Refining a nanobody against a YgiT-type zinc finger protein

The target is a bacterial protein containing a YgiT-type zinc finger domain. Its binding site consists mostly of strands, with adjoining loops and a little helix.

Target sequence: MKCMSCKYGEMEEAKTTYFAQLNDCYVIIENVPCMKCSQCGDEFLKSSAAEKIDDILDGIEKIASKIYILDYATAA

Starting nanobody: EVQLVESGGGVVQPGGSLRLSCAASGSILSHYFMAWYRQAPGKQRELVALIMTDGSAVSADSVKGRFTISRVNAKDTVYLQMNSLRPEDTALYYCYMFRQYGLYTRDYWGQGTLVTVSS

The two are predicted to dock like this:
Amino acid sequence: MKCMSCKYGEMEEAKTTYFAQLNDCYVIIENVPCMKCSQCGDEFLKSSAAEKIDDILDGIEKIASKIYILDYATAA
Amino acid sequence: EVQLVESGGGVVQPGGSLRLSCAASGSILSHYFMAWYRQAPGKQRELVALIMTDGSAVSADSVKGRFTISRVNAKDTVYLQMNSLRPEDTALYYCYMFRQYGLYTRDYWGQGTLVTVSS
């Protein structure tokens, strides 16, 4: 699959960090699956990962904490 | 091309202190989250401390009160002050920085600096 940014590199499976700011808290999700360009290094989240992240973030607003550090594979 | 170079690791006795430095090439720190991770032999890499773009900082519970992350954007450098070191803090310490725009992300890892806490 060709890179959407540079249009020359091959996309490879990788892991990355996703950050979100909700209201007055911060969320760090580790080990998020992504596709990374072998040429330019840009990373893109798959739509399935983005959907799971949305579900994870929806659940966090029910807990009173300022900062959350979560692992993608184990987060609810 | 961005590179992260850690320094300051070494051998220290329990109860001692060390300060790790991570120098980033270019003037980009103000736009990135900066973090320290560590990996002990046979264990998974774990977040130790994070400093956000607004200067807010957090440390993992295992090091809370002992380790402090800070950054000096004018020097393109992030620091980890480690106090009251314990043998279980022995690990390879990595500098990490990242940012994102929508579904686009970009991150960089340093090569690591070894910290050994032993009597």

All structures and outcomes here are computed rather than measured, with binding judged by how a structure prediction model scores each variant's interface. Numbering runs sequentially along each chain, without an antibody scheme. Mutated residues always belong to the binder, and the partners they touch to the target.

The binder's Met52, in CDR2, rests against target Tyr26. What does M52Y do?

It is predicted to impair binding, and the starting design stays. The variant has no reliable pose, though a rigid ring may fit here less easily than flexible methionine.

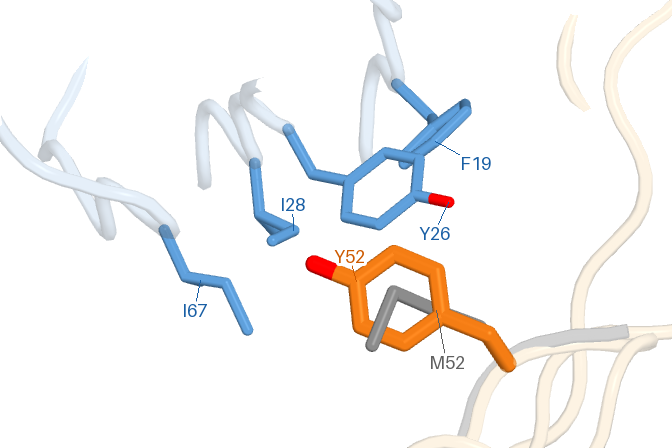
M52Y is laid onto the earlier design's pose, with the old side chain gray, the new one orange, and target Phe19, Tyr26, Ile28 and Ile67 blue. In every panel, a dashed line is a polar contact in that particular model; the text counts only contacts that most of the models share.

In CDR3, Tyr104 lies against target Phe44. How does Y104R compare?

It is superior by the score and becomes the running best. Arg104 keeps the Phe44 contact and forms a salt bridge with Asp42, while binder Leu103 reaches target Ala50. Shedding the ring may matter as much as gaining the charge.

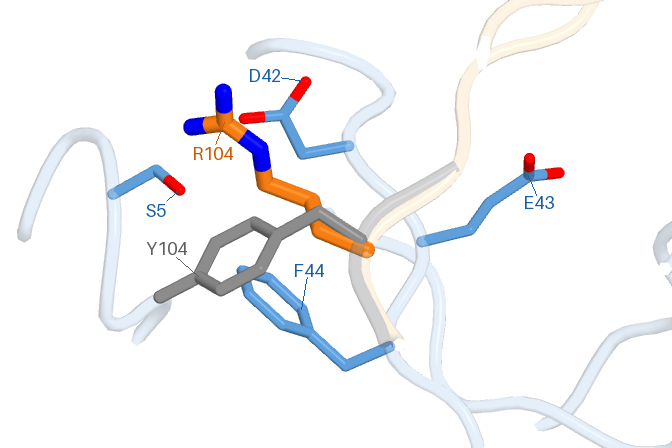
Y104R is shown with target Asp42, Glu43 and Phe44.

Met52 now touches Phe19 and Tyr26, Leu103 and Thr105 pair with the target backbone at Leu45 and Glu43, and Asp107 sits near the like-charged Glu43. What follows from M52T, L103Y, T105S and D107H?

Predicted binding is greatly impaired. No dependable pose emerges, and no one mutation can be blamed.

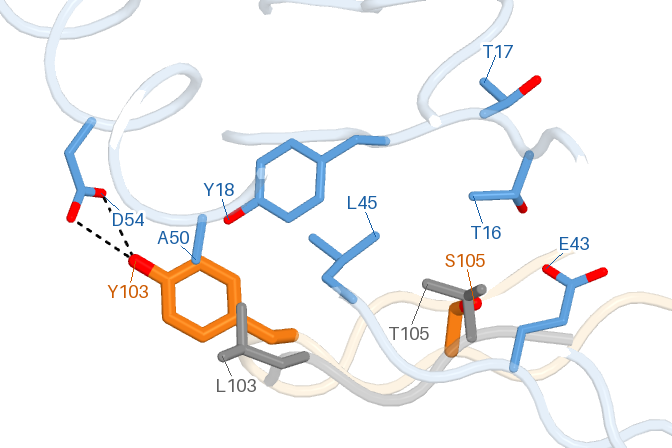
L103Y and T105S appear with target Thr16, Glu43, Leu45 and Ala50.

Phe33 in CDR1 now lacks a steady partner, Ala57 grazes Ile67, Arg104 bridges to Asp42, and Asp107 neighbours Glu43. How do F33P, A57P, R104Y and D107H fare?

They are far inferior by the score, and the binder's placement is uncertain. The set undoes the earlier gain, and its prolines may also disturb the binder's strands.

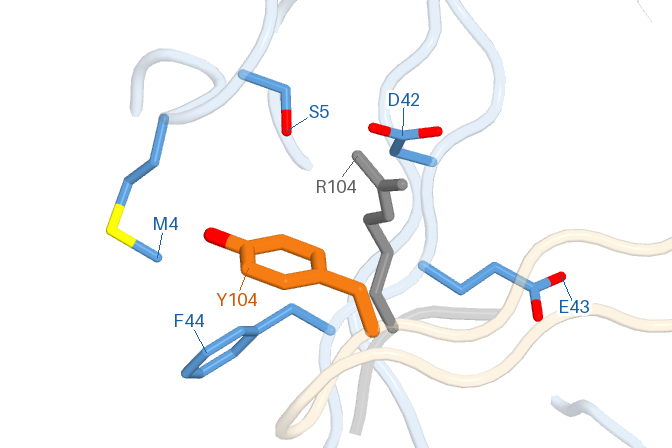
R104Y is drawn beside target Asp42, Glu43 and Phe44.

Ser56 brushes Tyr26, while Gln100 contacts Tyr18 and Phe19 and hydrogen-bonds to the latter's backbone. What if S56A and Q100V accompany R104Y and D107K, beside the target's acidic pair?

This too is predicted to impair binding greatly, leaving no trustworthy pose. Valine cannot make glutamine's side-chain hydrogen bond, which may compound the cost of restoring Tyr104.

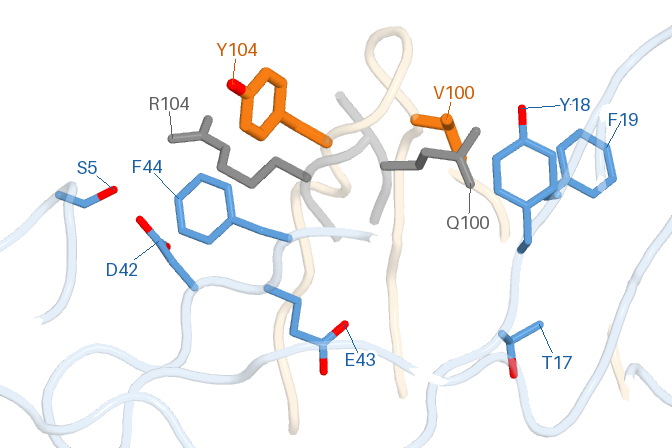
R104Y and Q100V are shown with target Tyr18, Phe19, Asp42 and Phe44.

Tyr32 has no lasting contact, whereas Thr105 hydrogen-bonds to Thr16 and Glu43. What comes of Y32D and T105Q?

The pair is inferior by the score. Gln105 keeps those bonds and adds one to the Thr17 backbone, but the pose shifts, breaking the bonds from binder Tyr37 to Glu30 and binder Tyr96 to Thr17. The longer side chain may gain local contacts at the expense of overall fit.

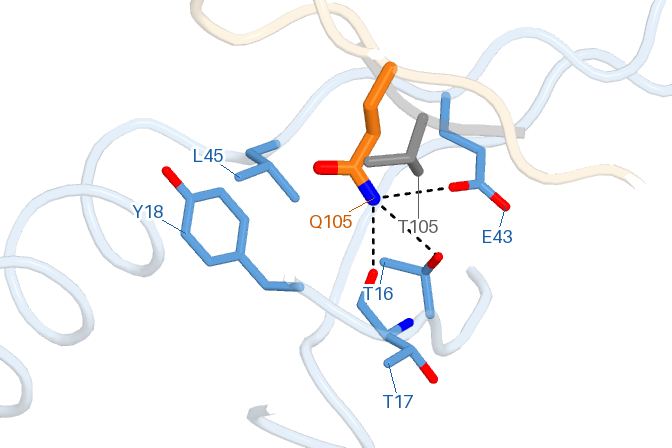
T105Q appears among target Thr16, Thr17, Glu43 and Leu45.

Tyr32 remains free, Met52 touches Phe19 and Tyr26, Arg104 pairs with Asp42, and Thr105 bonds to Thr16 and Glu43. What about Y32V, M52H, R104E and T105S?

The variant is far inferior by the score and cannot be placed reliably. Repulsion between Glu104 and target Asp42 is plausible, but not isolated.

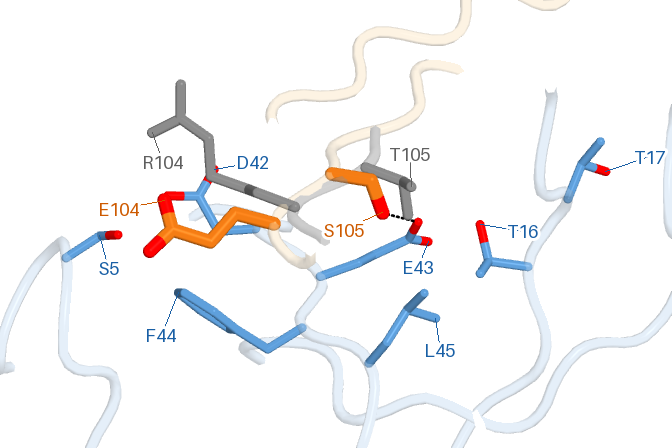
T105S and R104E are drawn with target Thr16, Asp42, Glu43 and Phe44.

Phe33 still has no steady partner, and Asp107 still faces Glu43. What do F33I and D107Q bring?

They are predicted to improve binding, and both are carried forward. Ile33 meets Phe19, while Gln107 hydrogen-bonds to Glu43 and the Lys15 backbone. Replacing charge repulsion with hydrogen bonds probably helps, although the new hydrophobic contact may share the credit.

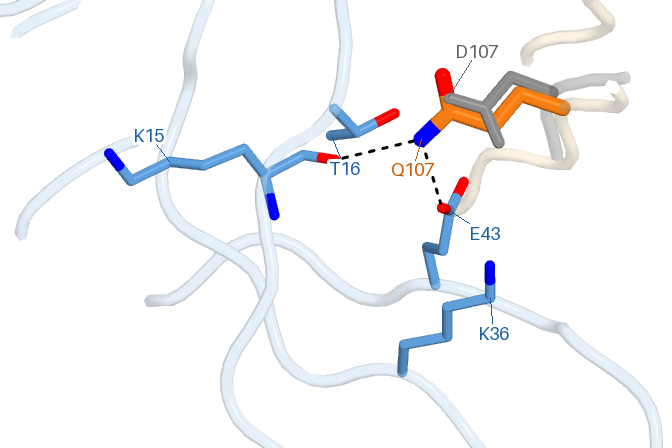
D107Q is shown near target Lys15 and Glu43.

The binder's Ile28 makes no regular contact, Met52 touches Phe19 and Tyr26, Ser56 skims Tyr26, and Thr105 bonds to Thr16 and Glu43. How do I28S, M52T, S56N and T105S compare?

Predicted binding is essentially unchanged, so the running best stands. Ser105 preserves the bonds, suggesting that a small hydroxyl side chain suffices. Asn56 gains a hydrogen bond to Tyr26 while Thr52 loses Phe19, so gains and losses may cancel.

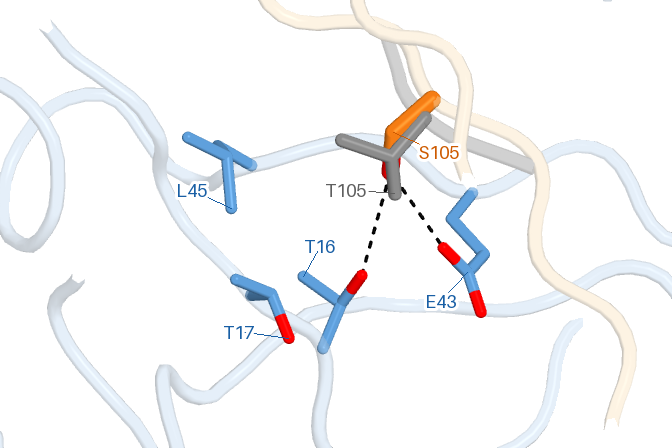
T105S appears with target Thr16, Thr17, Glu43 and Leu45.

Ile33 leans on Phe19, and Tyr96 in CDR3 hydrogen-bonds to Thr17. What happens with I33E and Y96F?

A large impairment of binding is predicted, with no credible pose. A charge beside the target's aromatic ring and the loss of the bonding hydroxyl could both contribute.

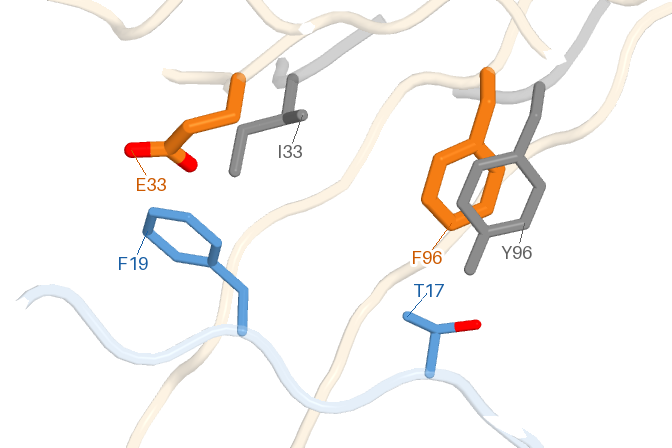
Y96F and I33E are drawn with target Thr17 and Phe19.

Within CDR3, Phe98 covers Thr17, and Leu103 nestles against Leu45 and Ala50. Where do F98H and L103M lead?

The result is inferior by the score. Met103 keeps leucine's contacts, and His98 bonds to the Thr17 backbone and touches Phe19, but binder Tyr96 loses its bond to Thr17. The more polar ring may unsettle this region.

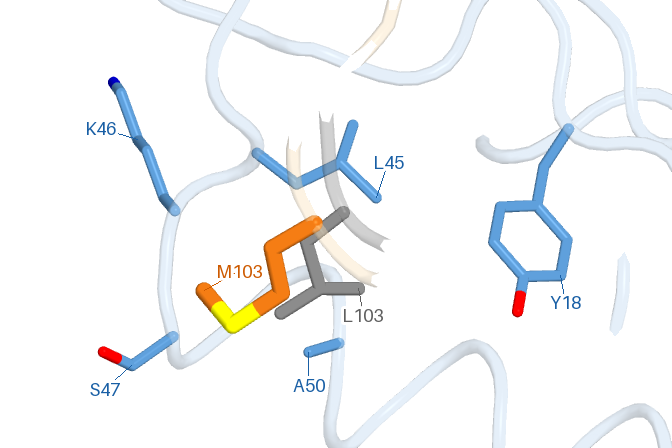
L103M is shown with target Tyr18, Leu45 and Ala50.

Leu50 in CDR2 touches target Ile28, Gln100 bonds to the Phe19 backbone, Thr105 bonds to Thr16 and Glu43, and Arg106 forms a salt bridge with Asp42. What do L50M, Q100M, T105I and R106Q do?

They are predicted to impair binding severely. Hydrophobic contacts spread in a shifted pose, but those side-chain hydrogen bonds and the salt bridge vanish, as do the bonds from binder Tyr37 and Tyr96. Extra packing apparently cannot replace this polar network.

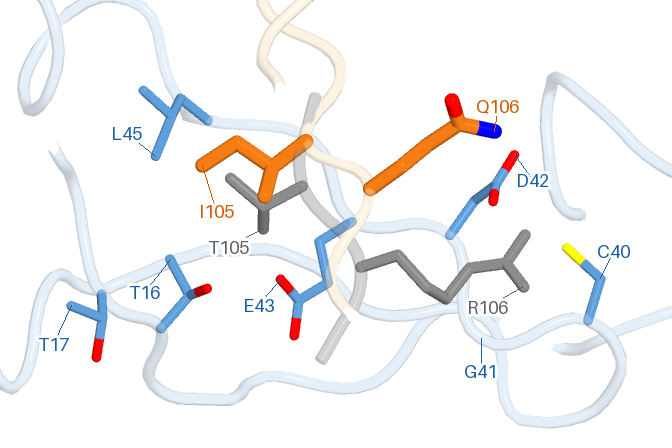
T105I and R106Q appear with target Thr16, Asp42, Glu43 and Leu45.

Leu29 and His31 in CDR1 and Tyr101 in CDR3 lack stable contacts, while Met52 lies against Phe19 and Tyr26. How do L29I, H31D, M52L and Y101R fare?

The set is superior by the score and becomes the running best. Leu52 touches the same rings, and the other new residues still lack steady partners, so the contacts do not explain the gain.

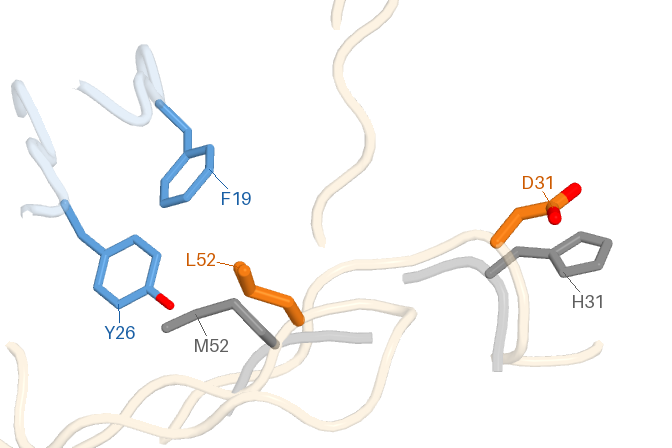
M52L and H31D are drawn with target Phe19 and Tyr26.

Leu52 meets those rings, Tyr96 bonds to Thr17, Gln100 to the Phe19 backbone, and Leu103 sits against Leu45 and Ala50. What results from L52W, Y96H, Q100F and L103N?

Predicted binding is heavily impaired, and the pose is unresolved. Added bulk, lost hydrogen bonds and weaker hydrophobic packing are all possible causes.

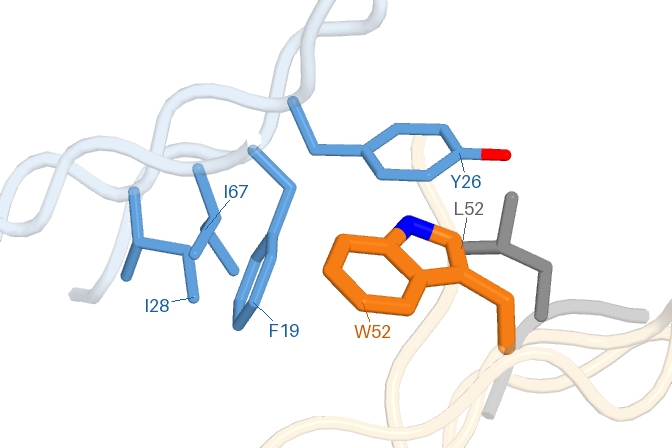
L52W is shown with target Phe19, Tyr26, Ile28 and Ile67.

With Ile33 on Phe19 and Tyr96 bonded to Thr17, what is the effect of I33V and Y96F?

The pair is far inferior by the score. Val33 loses steady contact with Phe19, and Phe96 only grazes Thr17. Both trials containing Y96F fare badly, suggesting that the hydroxyl matters, but both also change position 33.

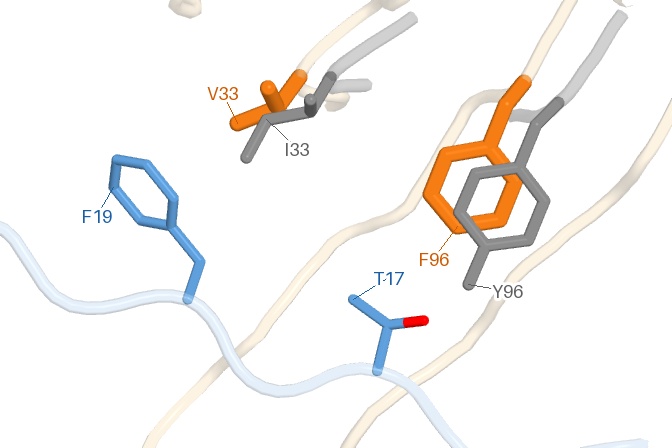
Y96F and I33V appear beside target Thr17 and Phe19.

Arg104 lies against Asp42 and Phe44 and forms a salt bridge with the former. What does R104L do alone?

It is about level by the score, and arginine stays. Leu104 touches both partners without the salt bridge, which suggests that packing by a nonaromatic side chain matters more here than positive charge.

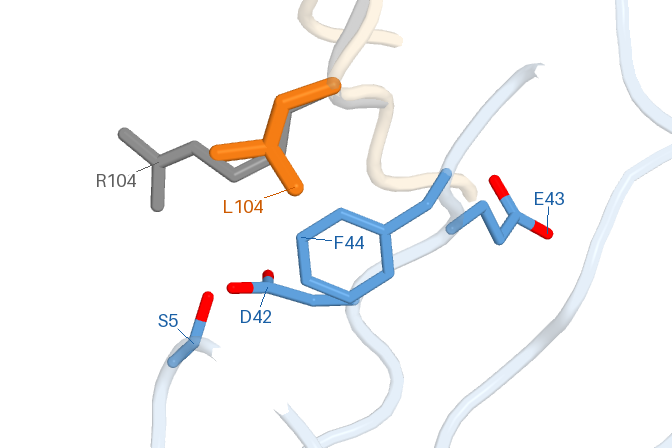
R104L is drawn with target Asp42, Glu43 and Phe44.

Ser56 skims Tyr26, Leu103 contacts Leu45 and Ala50, and Thr105 and Gln107 both bond to Glu43. How do S56N, L103Y, T105S and Q107H compare?

They are predicted to impair binding greatly, with no settled pose. S56N and T105S are tolerated in an earlier combination, so suspicion falls on Tyr103, His107 or both.

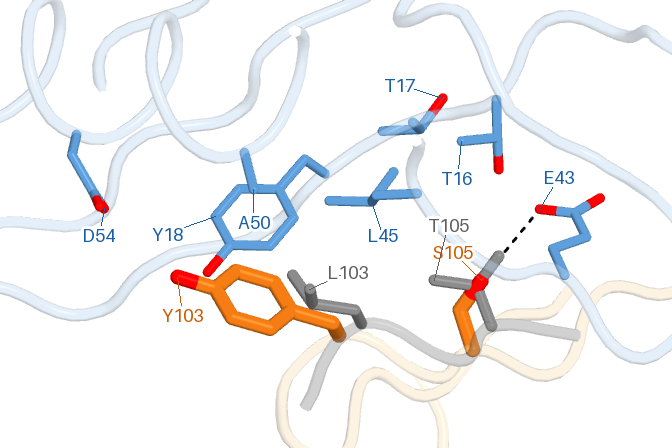
L103Y and T105S are shown among target Thr16, Glu43, Leu45 and Ala50.

The overall best design carries L29I, H31D, F33I, M52L, Y101R, Y104R and D107Q. It is far superior to the start by the score, and its interface is predicted with moderate confidence.

Final sequence: EVQLVESGGGVVQPGGSLRLSCAASGSIISDYIMAWYRQAPGKQRELVALILTDGSAVSADSVKGRFTISRVNAKDTVYLQMNSLRPEDTALYYCYMFRQRGLRTRQYWGQGTLVTVSS

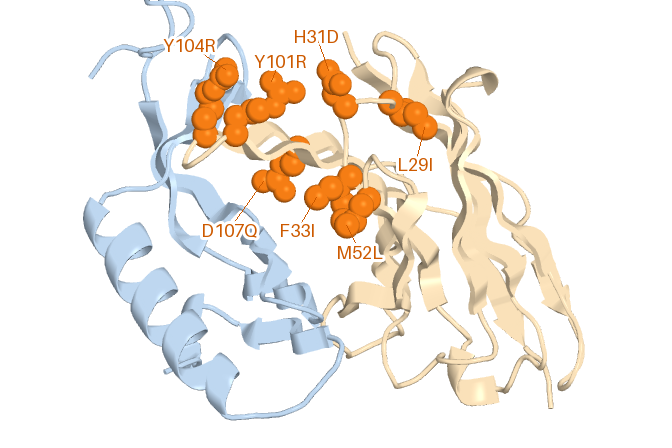
The whole final complex shows the target in pale blue and the binder in pale orange, with side chains that differ from the start as orange spheres.

The predictions favor a binder whose CDR3 pairs with the target backbone at Glu43 and Leu45. Along that stretch they favor leucine at 103, arginine or leucine at 104, a small hydroxyl side chain at 105, arginine at 106 facing target Asp42, and neutral glutamine at 107. Binder Tyr37, Tyr96 and Gln100 supply further hydrogen bonds, and Phe98 covers target Thr17. Aliphatic side chains at binder positions 33, 47, 50, 52 and 58 suit the target's hydrophobic patch of Phe19, Tyr26, Ile28, Ile67 and Ile69.

The clearest things to avoid are tyrosine at 52 and at 104. With less certainty, because the mutations come in groups, the predictions also disfavor other rings at 52, tyrosine at 103, acidic residues facing target Asp42, Glu43 or Phe19, long or hydrophobic replacements at 105, and giving up the hydrogen bonds at 96 and 100.